# Mutating a minibinder against cytochrome c oxidase, cbb3-type, subunit III from Hyphomicrobiales

Target sequence: MSVASAPPTTKSSPVLTAAAQVAVPANLETPRTVLIGAHLFRANCVACHGAPGVASFVLGLTPAPPNLLAAGRRNDPTEVFLKIKGGVAGTAMPAFGDALPEQSLWSLAAFLHHSRGISASDFDALSAAKADASQEDR

Starting binder: MEKYLKKFFKLLMESKSLSEGKEVVVEMYKEFIEENPNASPLEKNKILNKFVHKYEIYKKRLLSQ

The two are predicted to dock like this:
């Protein structure tokens, strides 16, 4: 009787395999990209995920939405991009890929990566930029 | 969208505590997403923000007695 071994760690999760195939934009780390991401996060994400100084009202979902700005999170930009684009199966985290342009998804990923551990006052200042403010000013 | 806001307000006014009001937010959001699986994530976020806004007004009025 021979034991058919499962392939070892070569079977990656679909997220990790897709992350290896995604080209990361050159502007990911710029302050403007992070500012745009903060604005998008407040507009589209904070109601579920909360933020420093902003409570989530849907922690009763199963699973509860995680605190995406906790200081200890990895928030790898490519992994974040793919989760926002594709959503998370079996949860209430929807896919944003058809609702937001890819550049917006990358801006969200940049913000989440750079802003781990952000204070409530800094989040409020960064995310409160108005639509009539030029992106070049920020 | 309007029918969910009317139901939300009715249930919120029937709640017996601020904690029960928060549960109404969760329950109404769950109902919306279950009944509207093809709604965009932007539409889902919009209805949730409207529930939260109404809850915060209600909370302020109760706490300011």
């Amino acid at each position: 009787m021979s034991v058919a071994s499962a392939p070892p760690t070569t079977k990656s999760s679909p997220v990790l395999t897709a992350a290896a195939q995604v080209a990361v934009p050159a502007n990911l780390e710029t302050p403007r990209t992070v500012l745009i991401g903060a604005h998008l996060f407040r507009a589209n994400c904070v109601a579920c995920h909360g933020a420093p100084g902003v409570a989530s009202f849907v922690l009763g979902l199963t699973p509860a939405p995680p605190n995406l700005l906790a200081a200890g999170r990895r928030n790898d930009p490519t992994e974040v991009f793919l989760k926002i684009k594709g959503g998370v199966a079996g949860t209430a985290m929807p896919a944003f890929g058809d609702a937001l342009p890819e550049q917006s998804l990358w801006s969200l990923a940049a913000f989440l990566h750079h802003s781990r551990g952000i204070s409530a006052s800094d989040f409020d200042a960064l995310s409160a930029a108005k639509a009539d403010a030029s992106q070049e000013d920020r | 969208m309007e029918k969910y806001l009317k139901k939300f307000f009715k249930l919120l006014m029937e709640s017996k505590s601020l904690s029960e009001g928060k549960e109404v937010v969760v329950e109404m959001y769950k109902e919306f997403i279950e009944e509207n699986p093809n709604a965009s994530p932007l539409e889902k976020n919009k209805i949730l923000n409207k529930f939260v806004h109404k809850y915060e007004i209600y909370k302020k009025r109760l706490l300011s007695q």

All structures and binding effects described here were predicted by computation, not measured in the laboratory.

## Round 1: K to N at position 44, Y to L at position 55

The binder bearing N44 and L55 was predicted to engage the target less tightly than the template, the best design so far and here the starting one. Both positions lay in binder helix 3, where K44 had made no steady contact and Y55 had rested against F57 in a target loop. Losing that aromatic pairing may have mattered, but the variant could not be placed reliably on the target.

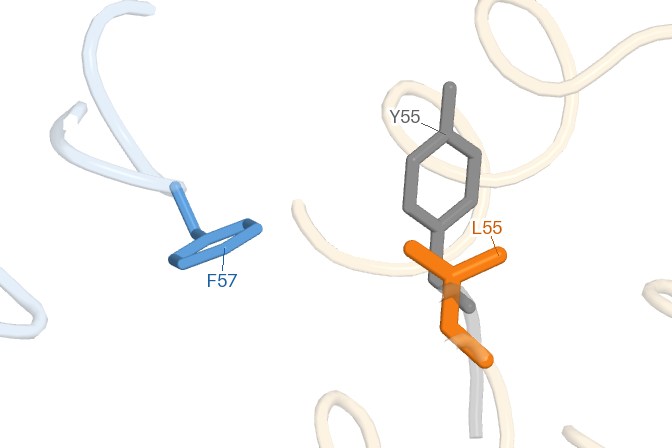
Y to L at position 55 near target F57, with the old side chain gray, the new one orange and target residues blue. Here and below, any dashes link polar atoms that lie close in one sampled model; the discussion ignores those that don't recur across predictions.

## Round 2: P to T at position 41, K to R at position 44

Modelling placed the variant with T41 and R44 below the template. In helix 3, P41 had lain against target P94, F96 and A99, a nonpolar patch that threonine might suit less well. The new binding mode was too uncertain to confirm this.

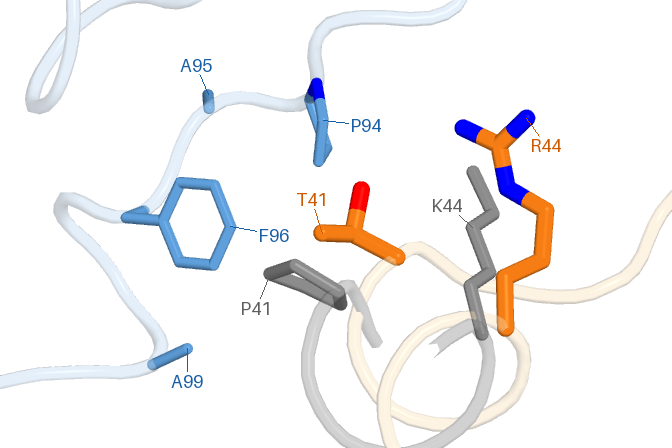
P to T at position 41 and K to R at position 44, with target P94, F96 and A99.

## Round 3: Y to F at position 29, V to Y at position 52

The combination of F29 and Y52 underperformed the template in the predictions. Y29 in helix 2 had touched target L61, and V52 in helix 3 had touched target F57. A ring at position 52 may have been too bulky, although no dependable complex emerged.

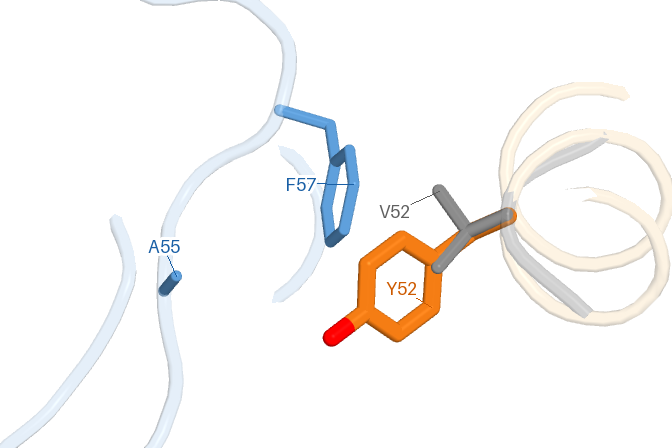
V to Y at position 52 near target A55 and F57, with the variant laid onto the earlier pose.

## Round 4: P to W at position 41, K to V at position 44

The binder carrying W41 and V44 was expected to hold the target less tightly than the template. Tryptophan offered far more nonpolar surface than proline, but perhaps more than could fit beside target P94, F96 and A99. Its placement remained unresolved.

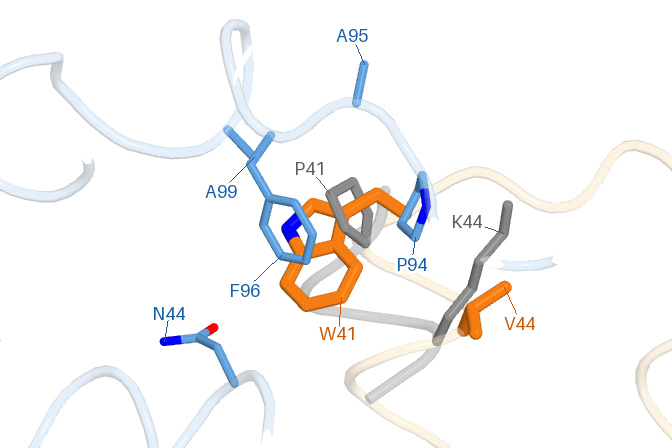
P to W at position 41 and K to V at position 44, with target P94, F96 and A99.

## Round 5: K to S at position 22, K to F at position 30

The prediction for S22 with F30 fell below that for the template. These helix 2 lysines had leaned on target F57 and L61, respectively. Serine probably lacked the reach of K22, but without a trustworthy pose neither mutation could be singled out.

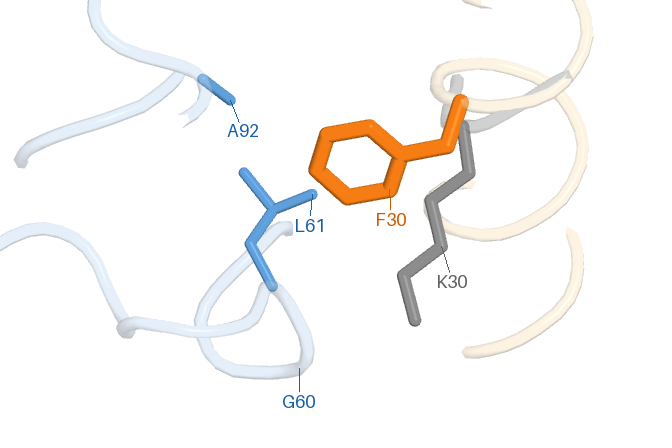
K to F at position 30 near target G60 and L61, with the variant laid onto the earlier pose.

## Round 6: Y to H at position 29, L to F at position 42

With H29 and F42, the binder fared worse than the template in the models. Histidine put a smaller, polar ring where Y29 had met target L61, while phenylalanine enlarged a helix 3 side chain that had fitted against target F96, A99 and L100. Either could have disturbed packing, and the binder found no convincing position.

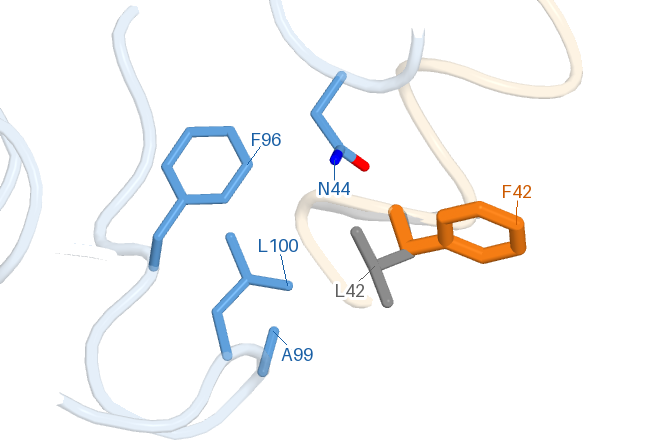
L to F at position 42 near target F96, A99 and L100, with the variant laid onto the earlier pose.

## Round 7: K to L at position 30, E to I at position 56

The binder bearing L30 and I56 was predicted to bind more weakly than the template. K30 had contacted target L61, and E56 in helix 3 had only grazed target F57. Greasier side chains might have seemed suitable for both, and the uncertain model left the decline unexplained.

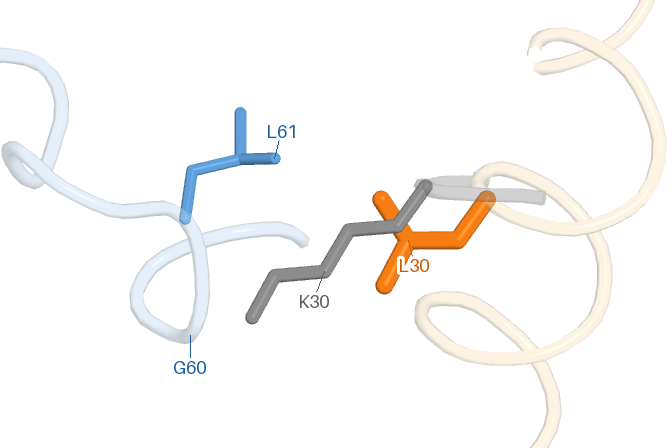
K to L at position 30, with target G60 and L61.

## Round 8: N to K at position 45, E to D at position 56

Computation ranked the variant with K45 and D56 beneath the template, which therefore remained the starting design. N45 in helix 3 had hydrogen-bonded to the backbone of target A43 and lain against target N44. A long, charged lysine was plausibly a poor substitute for its compact amide, though no reliable pose was available to check.

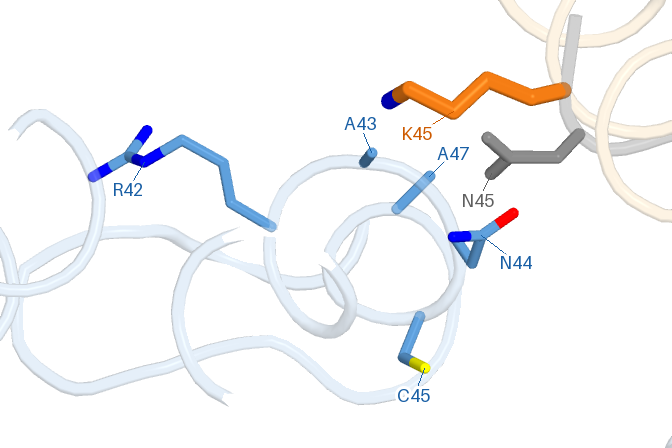
N to K at position 45, with target R42, A43 and N44.

## Round 9: L to I at position 42, H to E at position 53

The pairing of I42 and E53 outperformed the template in the predictions and replaced it. The contacts did not explain why. I42 kept only target A99 of leucine's former partners, and position 53 in helix 3 had no steady contact before or after.

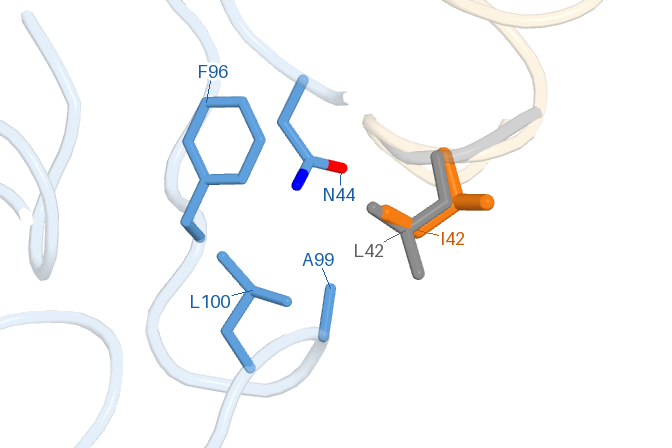
L to I at position 42, with target F96, A99 and L100.

## Round 10: V to H at position 26, P to K at position 41

The binder bearing H26 and K41 was predicted to engage the target more tightly than the template, and both mutations were kept. In helix 2, V26 had touched target G60, whereas H26 hydrogen-bonded to the backbone of target F57 and packed against F57 and L59. K41 gave up proline's contacts with target F96 and A99, lying instead along A92 and P94 and bonding to the T91 backbone. Loops often leave backbone groups exposed, which probably favored these polar side chains.

The pose also shifted. Binder Y29 and K30 left target L61, binder I42 gained target P94 and F96, and binder N45 moved its backbone bond from target A43 to N44.

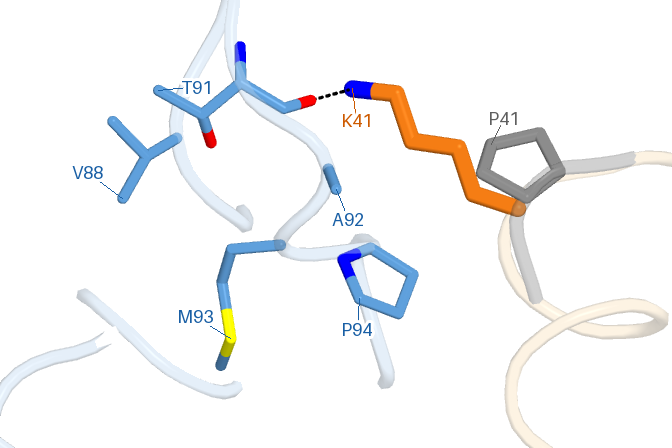
P to K at position 41 near target T91, A92 and P94, with the old binder laid onto the new pose.

## Round 11: I to L at position 42, E to L at position 56

Modelling put the variant with L42 and L56 above the template, and it was carried forward. The restored L42 touched target P94, F96 and A99, just as isoleucine had. L56 retained the glutamate's contact with target V54 and added target R42, while binder E53 formed a salt bridge with that arginine. These additions suggested, without proving, that position 56 supplied the gain.

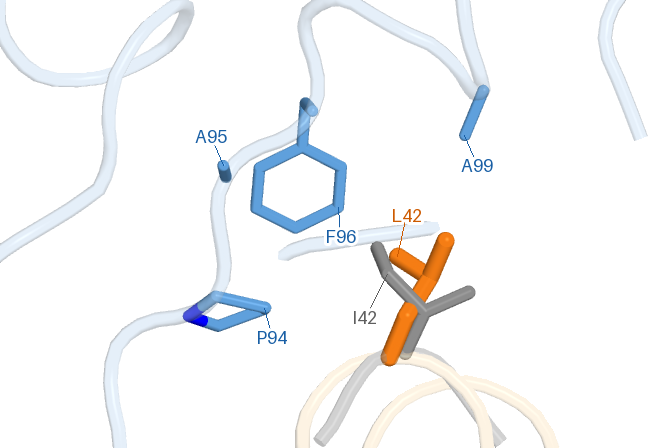
I to L at position 42, with target P94, F96 and A99.

## Round 12: Y to F at position 55, L to I at position 56

The combination of F55 and I56 was predicted to underperform the template. F55 still met target F57, but I56 kept only target V54 and lost R42, perhaps because isoleucine branches closer to the backbone. The salt bridge from binder E53 disappeared, and binder K60 came near target R42, a potentially repulsive pairing of positive charges.

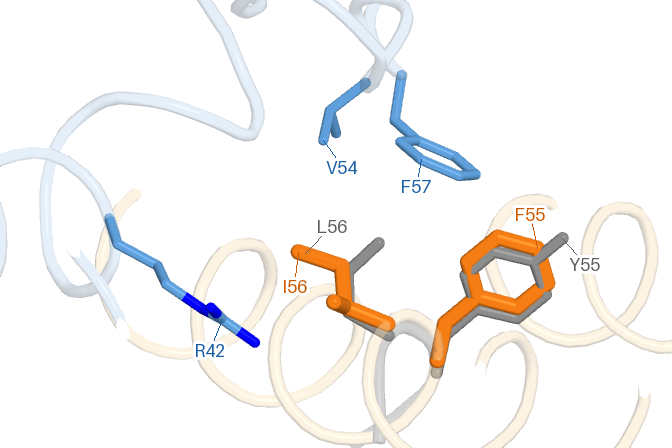
L to I at position 56 and Y to F at position 55, with target R42, V54 and F57.

## Round 13: N to I at position 45, L to I at position 56

The binder carrying I45 and I56 was expected to bind far less tightly than the template. I45 still touched target P94 but lost asparagine's contact with F96 and its hydrogen bond to the target N44 backbone. I56 again lost target R42, which binder K60 again approached. The steeper decline than in round 12 pointed to N45 as an important polar anchor.

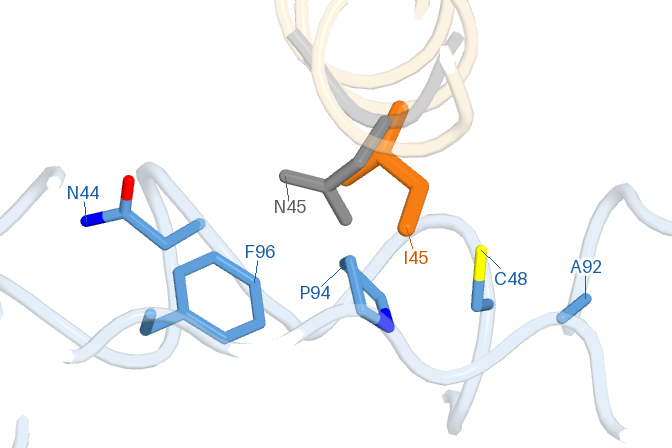
N to I at position 45, with target N44, P94 and F96.

## Round 14: N to Y at position 49, V to F at position 52

Computation placed the variant with Y49 and F52 far below the template. N49 in helix 3 had hydrogen-bonded to the backbone of target N44, C45 and A47, in a helical segment, while V52 had nestled against target A47 and F57. The large rings probably could not fit this close approach, and the complex could no longer be modelled with confidence.

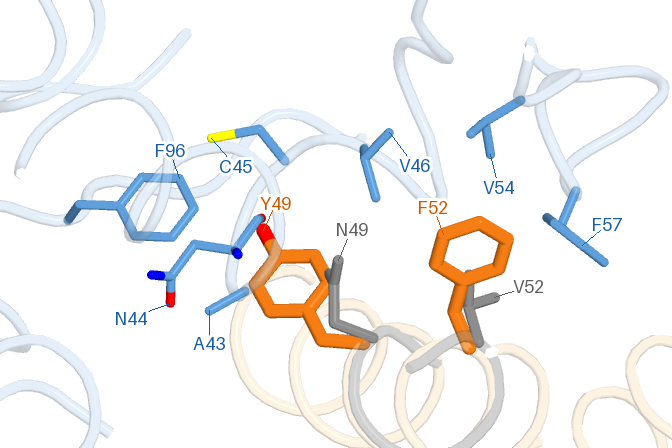
N to Y at position 49 and V to F at position 52 near target N44, C45 and F57, with the variant laid onto the earlier pose.

## Round 15: K to R at position 22, K to L at position 44

With R22 and L44, the binder surpassed the template in the predictions and took its place. R22 preserved lysine's contact with target F57, added A55, and hydrogen-bonded to the backbone of target A55 and S56. Its broad guanidinium group was the likelier source of the gain, since position 44 still made no steady contact.

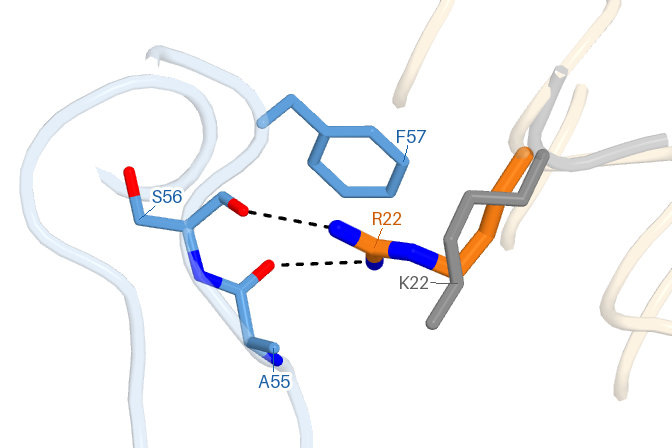
K to R at position 22, with target A55, S56 and F57.

## Round 16: E to Q at position 53, Y to H at position 55

The binder bearing Q53 and H55 was predicted to engage the target much less tightly than the template. The contacts offered little explanation: Q53 gained target A43 where E53 no longer had a steady partner, and H55 still touched target F57. Losing a negative charge near target R42, or shrinking the ring against F57, may have contributed.

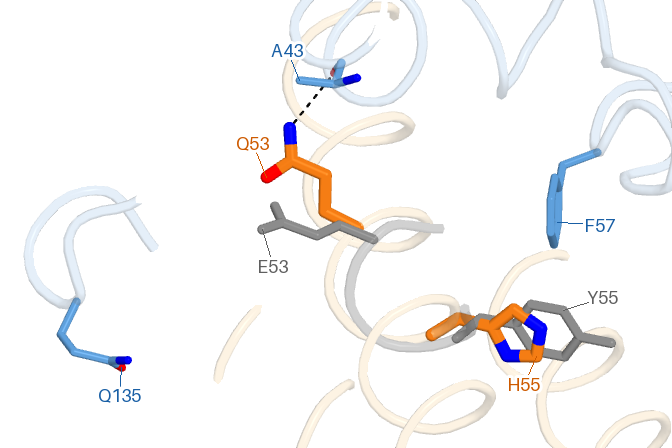
E to Q at position 53 and Y to H at position 55, with target A43 and F57.

## The best design

The best design came from round 15. It ranked far above the start in the predictions, had a confidently modelled interface, and differed from the start by R22, H26, K41, L44, E53 and L56.

Its sequence was: MEKYLKKFFKLLMESKSLSEGREVVHEMYKEFIEENPNASKLELNKILNKFVEKYLIYKKRLLSQ

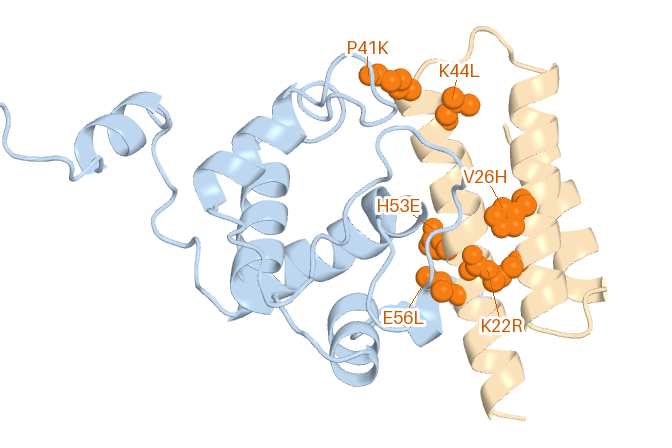
The whole final complex, with the target pale blue, the binder pale orange and side chains that differ from the start as orange spheres.

## What the target favored in a binder

The predictions favored hydrogen bonds to the target's backbone. Binder R22 and H26 reached the loop from A55 to F57, K41 reached T91 and M93, and K59 reached G53, while the compact amides of N45 and N49 bonded to target N44.

Nonpolar packing complemented these bonds. Binder V25, V52 and Y55 gathered around target F57, L42 covered target P94, F96 and A99, L48 met target A47, and L56 lay against target R42 and V54. Binder K60 added a salt bridge with target D124.

The models disfavored designs that replaced N45 or N49, put rings at position 52, used isoleucine at position 56, or gave up Y55. Because every round paired mutations, these preferences remained inferences, but added bulk or hydrophobicity appeared to be a poor substitute for well-placed hydrogen bonds.